# Mutating a nanobody against a tRNA-binding protein from Dielma fastidiosa

The target is a Dielma fastidiosa tRNA-binding protein, or possibly one domain of it: MSCSARLFINRKAFSGVGMIVLKDAAPAASETIGEVCAIYDLKHEIIGYNLISPYFENLNDGYQPWNDETLAFVNEKLIKAGFAAIEIDPTPRLVVGYVKTCETHPDSDHLHVCQVDVGQECVQIVCGAANIAANQKVVAALPGAVLPDGRLIEASALRGVDSAGMLCSEWELRLIDEPKRGILILDDQAEIGSPFFGR

The starting binder is a nanobody of 119 residues: EVQLVESGGGLVQPGGSLRLSCAASGRYFDFYNIGWFRQAPGQEREFVALIYSEDGGTDYSDSAKGRFTISRDNAKNTVYLQMNSLKPEDTGVYFCAAKYPDQIIMLYWGQGTQVTVSS

Predicted starting complex, target first:
Amino acid sequence: MSCSARLFINRKAFSGVGMIVLKDAAPAASETIGEVCAIYDLKHEIIGYNLISPYFENLNDGYQPWNDETLAFVNEKLIKAGFAAIEIDPTPRLVVGYVKTCETHPDSDHLHVCQVDVGQECVQIVCGAANIAANQKVVAALPGAVLPDGRLIEASALRGVDSAGMLCSEWELRLIDEPKRGILILDDQAEIGSPFFGR
Amino acid sequence: EVQLVESGGGLVQPGGSLRLSCAASGRYFDFYNIGWFRQAPGQEREFVALIYSEDGGTDYSDSAKGRFTISRDNAKNTVYLQMNSLKPEDTGVYFCAAKYPDQIIMLYWGQGTQVTVSS
């Protein structure tokens, strides 16, 4: 089961703080036990944590992807303070896809409904890019994917048509420094379903 | 990254007209597709209209087609929604929203402006 926990660093605002988001909800209360500040919503469910440690001083600002070391460090602190460990689903959610079909959306000539082979399954993704076409390899961000800017990808629907993710541009993958229209089209040798690591 | 501020809402009689404005500030206004959504009390936000940055094309919901017109003034960084032949069911808070051209999900939202259609 995927966990949507995301770690954020903002050294400009706070030195030595790791901010963990479990759920995008309005905070209503908090509880501090040692170096762990648990954040609760109105229903008293945990929605995140602020963790205080020099460990976070050397991590990158913004969204910090999990690795084994960081996850182990965070979980040690959470467990010591009496909170549940964070479990991260290791299933890759940013993957190479192959566009099998690409048809105009019923309600817009600027949108296309695509059937995308992502390895072990075929998913429907709605795409607004002018360069989308069938028989191309693309980067698919499936539900549960977290983009370089920290955005969590969820399944959605647009005017009655479901989209199980998005197809990514070079800008959204932070492979370029300025916004540019169009999705990234991959080389023919890219392996369908394999993880996309970017830079 | 763009900040959006709506204005032009108010109280109007059925059959009347209103013009909503969405003033944008921040970088890359000309890059974003910008649209209008509305929300009646206790309801989900619903799509109303969208204008595309690349060619000025437009999309409308079924309820908006023929009555509402979205337009864009890049010199003023402003998007407009002209609403004609207003009905009580058009009542709600109208939100301006912006997205990247290739995506279907809105990334930035304004605070909303109230439109009330009542006798």

Residues are numbered sequentially along each chain, without an antibody numbering scheme. Every structure here is a model, and every statement about binding is a prediction drawn from it, with nothing measured.

In the starting model, the binder's CDR1 lies against the target loop from Glu178 to Arg181, while CDR2 reaches Ser108, His110, Arg159 and Arg181. CDR3 covers a mixed surface: nonpolar Val126, Leu158 and Met166, the backbone of Gly128, charged Arg151, and a helix bearing Trp171 and Glu172. Each design is made from the best sequence so far, called the parent sequence, and is compared with it.

## Asp55 to Thr and Tyr100 to Leu

With Asp55 to Thr in CDR2 and Tyr100 to Leu in CDR3, the modelled interaction gets weaker. In the parent sequence, Asp55 hydrogen-bonds to target His110, while Tyr100 hydrogen-bonds to target Trp171 and rests against it and Glu172.

Threonine removes a charge, and leucine removes a ring and its hydroxyl. The variant cannot be placed reliably on the target, and the effects of the two mutations cannot be separated. Neither is kept.

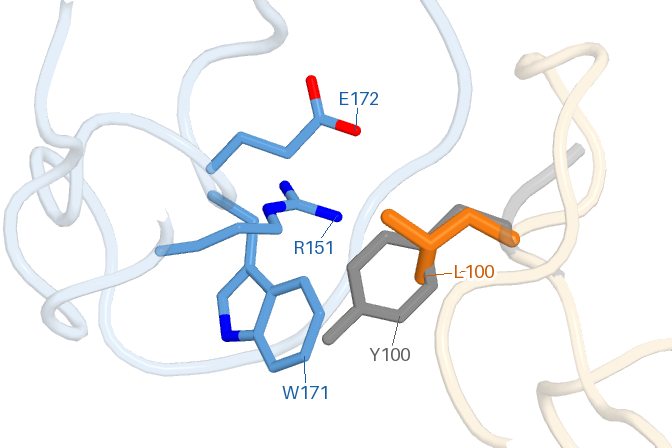
Tyr100 to Leu, with the old side chain gray, the new one orange, and target Arg151, Trp171 and Glu172 blue. Here and below, any dashes link polar atoms that lie close in one sampled model; the discussion ignores those that don't recur across predictions.

## Asp102 to Tyr

Asp102 to Tyr in CDR3 is strongly disfavored by the calculation. The aspartate makes a backbone-to-backbone hydrogen bond with target Gly128, lies against Ala129 and Gly182, and hydrogen-bonds to the Gly182 backbone. A large ring may be hard to fit so near the target's main chain in this setting, though there is no dependable model of the variant to confirm it. Asp102 stays.

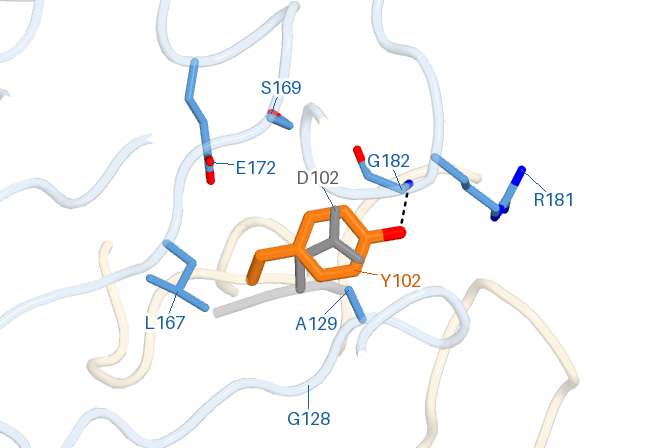
Asp102 to Tyr among target residues including Gly128, Ala129 and Gly182.

## Tyr28 to His

Changing Tyr28 to His in CDR1 brings a predicted loss. Tyrosine hydrogen-bonds to target Glu178 and leans on Pro179, a typical pairing of an aromatic ring with proline. The shorter histidine may be unable to serve both partners, but its placement is uncertain. The parent sequence is unchanged.

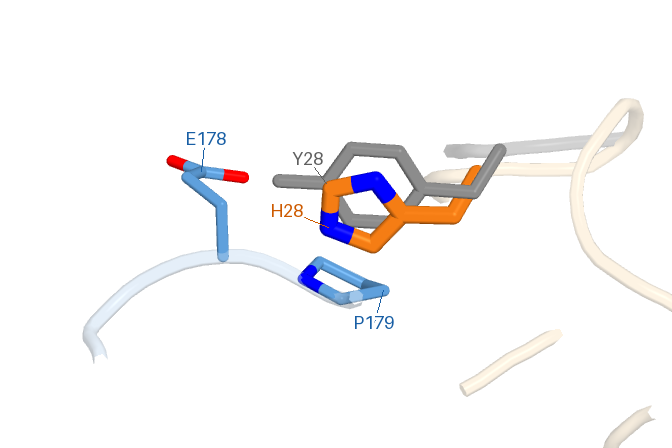
Tyr28 to His beside target Glu178 and Pro179.

## Tyr100 to Val

Tyr100 to Val in CDR3 is predicted to stabilize the complex. Valine gives up tyrosine's hydrogen bond to target Trp171 and only grazes Trp171 and Glu172. Nearby, binder Asp102 loses its bond to the target's Gly182 backbone and comes close to the similarly charged Glu172.

These contacts do not explain the gain. One possibility is that a small, beta-branched residue suits the shape of the loop. Val100 enters the parent sequence.

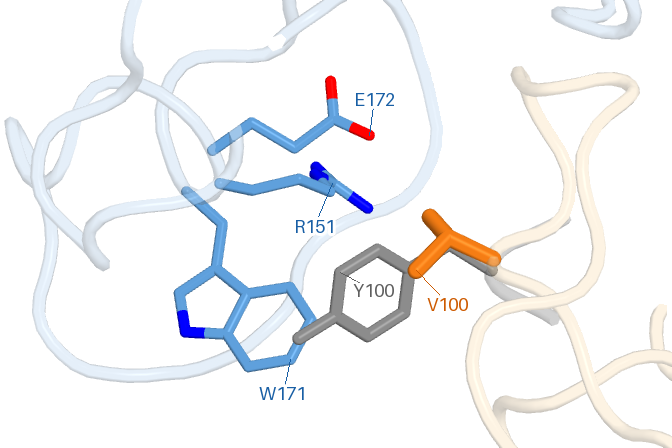
Tyr100 to Val near target Arg151, Trp171 and Glu172.

## Tyr32 to Ile

Tyr32 to Ile in CDR1 makes the modelled interaction much weaker. The tyrosine only brushes target Trp171, yet the variant has no trustworthy binding position. So slight a contact hardly accounts for the result, which suggests that the ring may support the binder's own loops. The mutation is discarded.

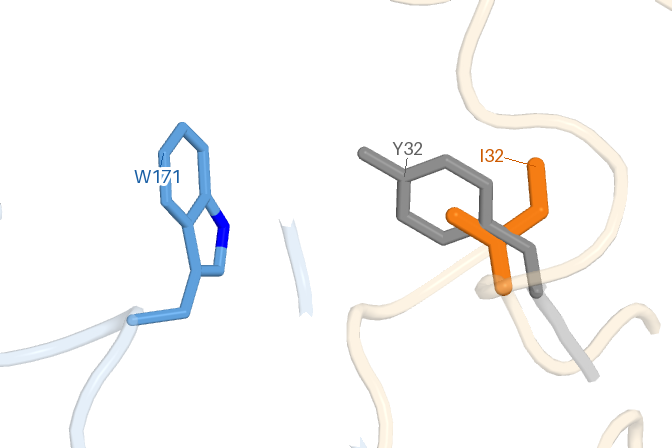
Tyr32 to Ile next to target Trp171.

## Pro101 to Phe

Pro101 to Phe in CDR3 is computed to be highly unfavorable. Proline sits at the edge of contact with target Gly128, Ala129 and Arg181, and the variant's arrangement is unresolved. Because proline restricts the backbone, its replacement may loosen the loop as well as adding bulk. Pro101 is retained.

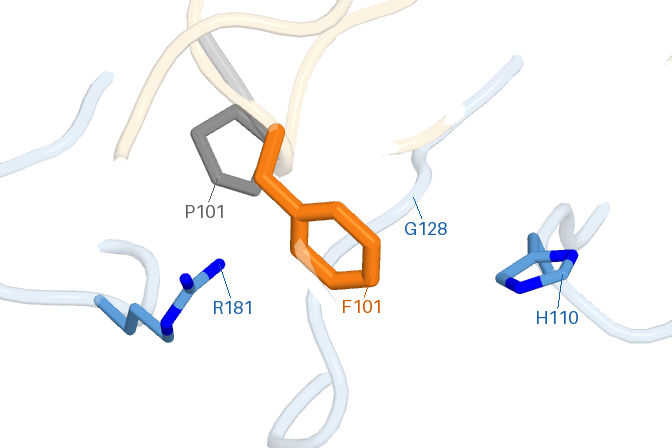
Pro101 to Phe with target His110, Gly128 and Arg181.

## Tyr32 to Arg

Mutating Tyr32 to Arg gives a large predicted loss. The parent's light contact with target Trp171 again explains little, and no reliable complex emerges. Arginine can in principle stack against tryptophan, but here it seems no better than isoleucine at filling the aromatic ring's role. The parent sequence keeps Tyr32.

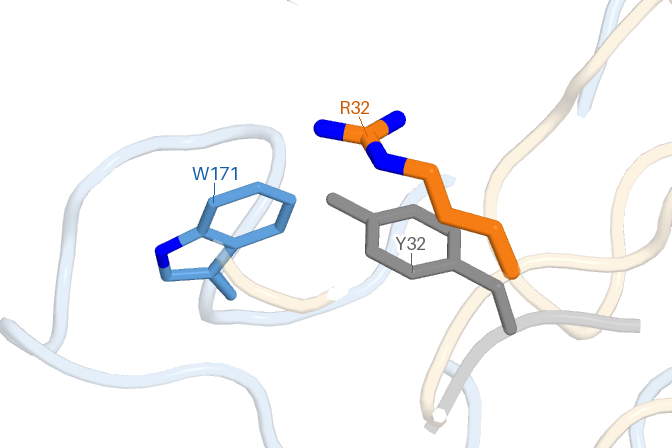
Tyr32 to Arg next to target Trp171.

## Tyr28 to Gly

Tyr28 to Gly is predicted to destabilize the complex greatly. In the current parent sequence, tyrosine lies against target Glu178 and Pro179 and hydrogen-bonds to the glutamate. Glycine has no side chain to do either job and makes CDR1 more flexible, both plausible reasons why the variant finds no well-defined position. It is not carried forward.

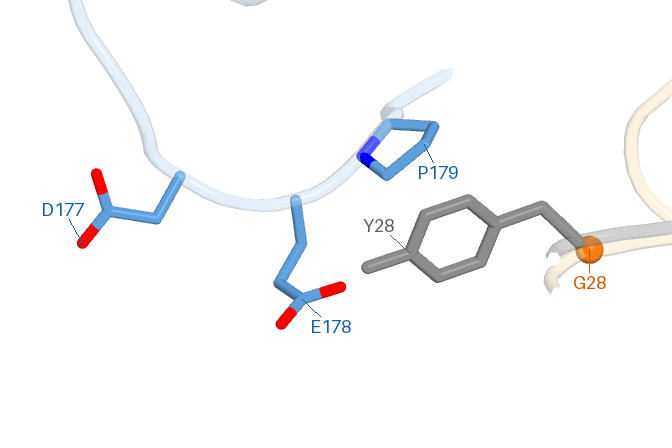
Tyr28 to Gly beside target Asp177, Glu178 and Pro179.

## Tyr28 to Lys

Tyr28 to Lys is disfavored by the calculation. Lysine still rests on target Pro179, but loses the packing and hydrogen bond with Glu178 and forms no salt bridge in exchange. An opposite charge nearby does not guarantee an ion pair.

Elsewhere, binder Phe31 leaves target Trp171, and binder Pro101 meets Arg181. Binder Asp102 moves away from target Glu172 and Ile183 and regains its Gly182 bond. These shifts apparently do not make up for the ring, so Tyr28 stays.

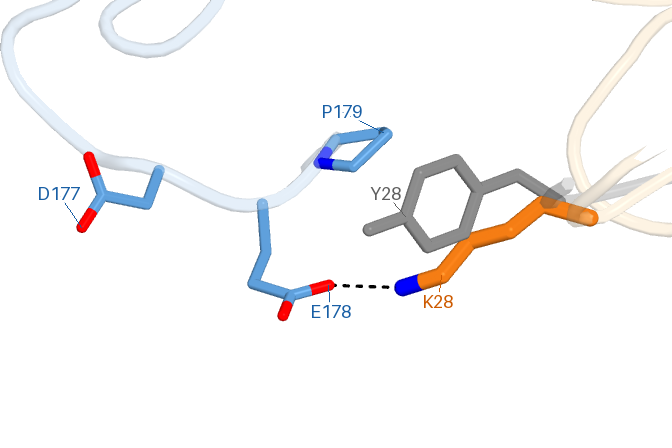
Tyr28 to Lys beside target Asp177, Glu178 and Pro179.

## Asp55 to Thr and Asp59 to Tyr

Together, Asp55 to Thr and Asp59 to Tyr in CDR2 produce a large predicted loss. Asp55 touches and hydrogen-bonds to target His110, and Asp59 does the same with Ser108, although it sits near the target's negative Asp109.

Any relief of that repulsion may be outweighed by disturbing the hydrogen bonds. The variant's geometry is uncertain, and neither mutation can be blamed alone. Both aspartates remain.

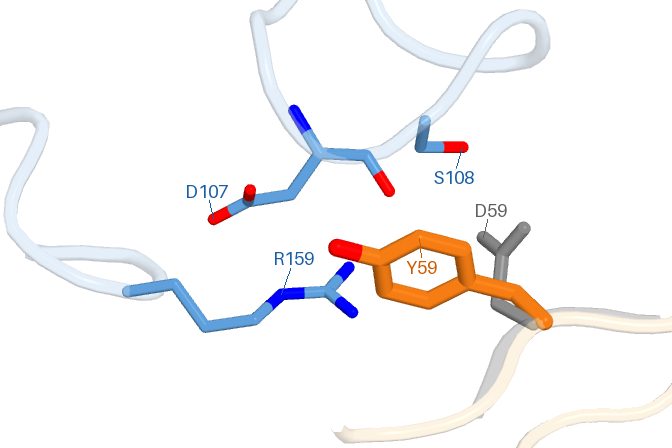
Asp59 to Tyr, with the variant laid onto the parent's pose, near target Asp107, Ser108 and Arg159.

## Ser53 to Gln

With Ser53 to Gln in CDR2, the modelled interaction gets stronger. Serine hydrogen-bonds to target Arg181, whereas glutamine has no lasting partner on the target. The backbone bond from binder Asp30 to Arg181 also disappears.

Meanwhile, binder Pro101 settles against Arg181, and binder Asp102 recovers its bond to target Gly182 while leaving Glu172 and Ile183. The benefit may be indirect, but the same CDR3 shifts accompany Tyr28 to Lys, so they are not a sufficient explanation. Gln53 joins the parent sequence.

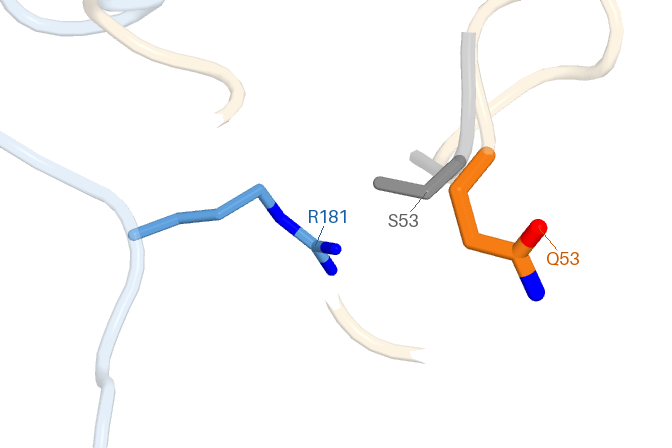
Ser53 to Gln near target Arg181.

## Met106 to Asn

Met106 to Asn in CDR3 is computed to be very unfavorable. Methionine makes no persistent contact with the target, so lost contacts offer no explanation, and the variant yields no dependable complex. The nonpolar side chain may brace CDR3 against the body of the nanobody, a job that short, polar asparagine would do poorly. Met106 is kept.

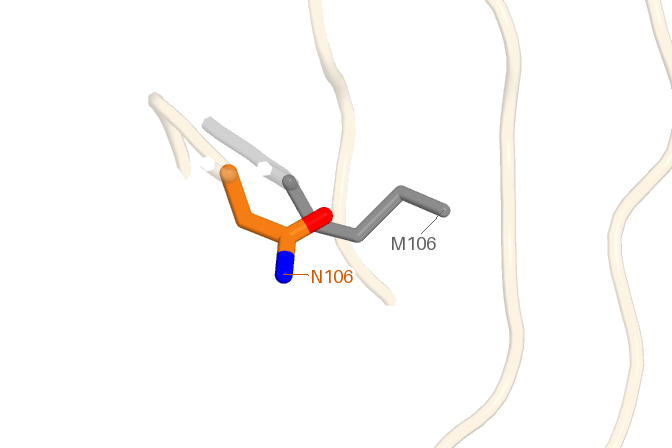
Met106 to Asn, with no target residue close enough to be drawn.

## Gln103 to Asp and Ile105 to Ala

The CDR3 pair Gln103 to Asp and Ile105 to Ala is favored by the calculation. Glutamine lies against target Met166 and Glu172 and hydrogen-bonds to Glu172 and the Leu167 backbone. Aspartate keeps the Met166 contact and trades the rest for a salt bridge with target Arg151. At position 105, isoleucine's packing against target Ser156 shrinks to alanine's faint contact with Ser156 and Arg151.

Farther away, binder framework residues Phe37 and Phe47 now meet target Leu158, and binder Tyr28 reaches Trp171. Binder Pro101 and Asp102 let go of target Arg181 and Gly182, respectively. The salt bridge and added nonpolar packing plausibly drive the gain, though neither mutation is tested alone. Both pass into the parent sequence.

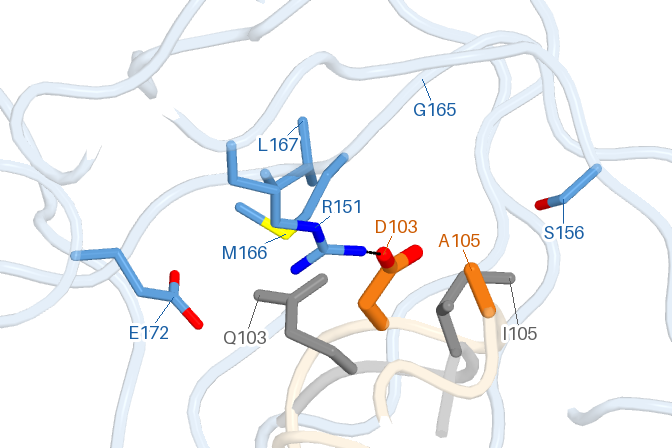
Gln103 to Asp and Ile105 to Ala among target residues including Arg151, Ser156, Met166 and Glu172.

## Asp102 to Tyr again

On this parent sequence, Asp102 to Tyr leaves the modelled interaction about the same. Tyrosine preserves the backbone bond to target Gly128 and the contact with Ile183, and removes the negative charge beside Glu172. It adds hydrogen bonds to target Ser169 and Glu172 and packs against both, as well as Ala129, Met166 and Arg181. Binder Phe31 also gains a backbone bond to Arg181.

The extra contacts bring no clear predicted gain, perhaps because burying polar groups has a cost, and Asp102 stays. This same mutation is strongly disfavored in the starting sequence, so its effect appears to depend on the rest of the binder.

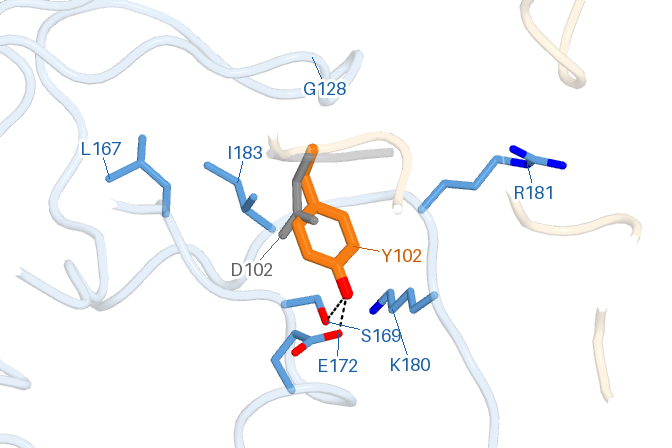
Asp102 to Tyr among target residues including Gly128, Ser169, Glu172, Arg181 and Ile183.

## Pro101 to Phe again

Repeating Pro101 to Phe is predicted to destabilize the complex severely. Where proline just skims target Gly128, Ala129 and Arg181, phenylalanine presses against Pro179, Lys180 and Arg181, and binder Asp30 regains its backbone bond to Arg181.

However, binder Phe31 loses target Trp171 and Lys180, and binder Ile104 loses Ser156. The new ring may compete with Phe31 for the same surface while altering the shape of CDR3. The parent sequence is unchanged.

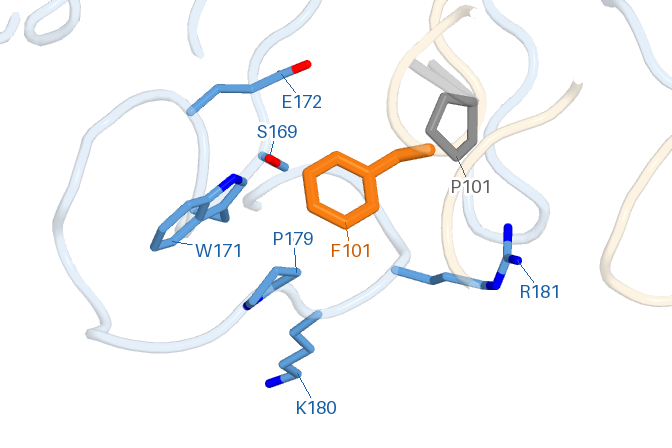
Pro101 to Phe near target residues including Trp171, Pro179, Lys180 and Arg181.

## The final sequence

The best design carries Ser53 to Gln, Tyr100 to Val, Gln103 to Asp and Ile105 to Ala. Its interface is modelled with confidence, and its predicted interaction is far stronger than that of the starting nanobody.

Its sequence is: EVQLVESGGGLVQPGGSLRLSCAASGRYFDFYNIGWFRQAPGQEREFVALIYQEDGGTDYSDSAKGRFTISRDNAKNTVYLQMNSLKPEDTGVYFCAAKVPDDIAMLYWGQGTQVTVSS

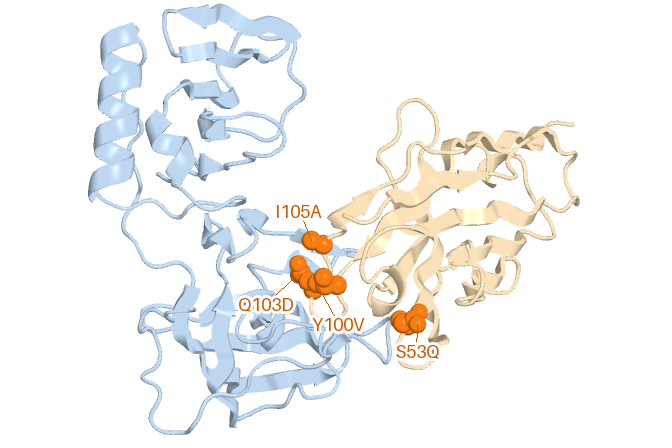
The final complex, with the target pale blue, the binder pale orange, and the side chains that differ from the start as orange spheres.

## What this target wants from a binder

The predictions favor a CDR3 that combines nonpolar packing with well-placed polar groups. Binder Ile104 sits among target Leu111, Val126 and Leu158, with framework Phe37 and Phe47 also covering Leu158. Acidic Asp103, favored together with a small Ala105, pairs with target Arg151. Binder position 102 holds target Gly128 through its backbone, and accepts either aspartate or tyrosine in the final setting.

Around this center, the models favor aromatic residues in CDR1, where Tyr28 and Phe31 cover target Trp171 and the loop around Pro179. Histidine, lysine and glycine all fall short of tyrosine at position 28. In CDR2, Tyr52, Asp55 and Asp59 supply hydrogen bonds to target Ser108 and His110, and both paired designs that alter this group are disfavored.

The calculations also prefer valine to tyrosine at binder position 100 and glutamine to serine at 53, although both reduce direct contact. They argue against replacing aromatic Tyr32, rigid Pro101 or nonpolar Met106 merely because these residues touch the target so little: every substitution tried there brings a large predicted loss, possibly because they hold the binding loops in shape.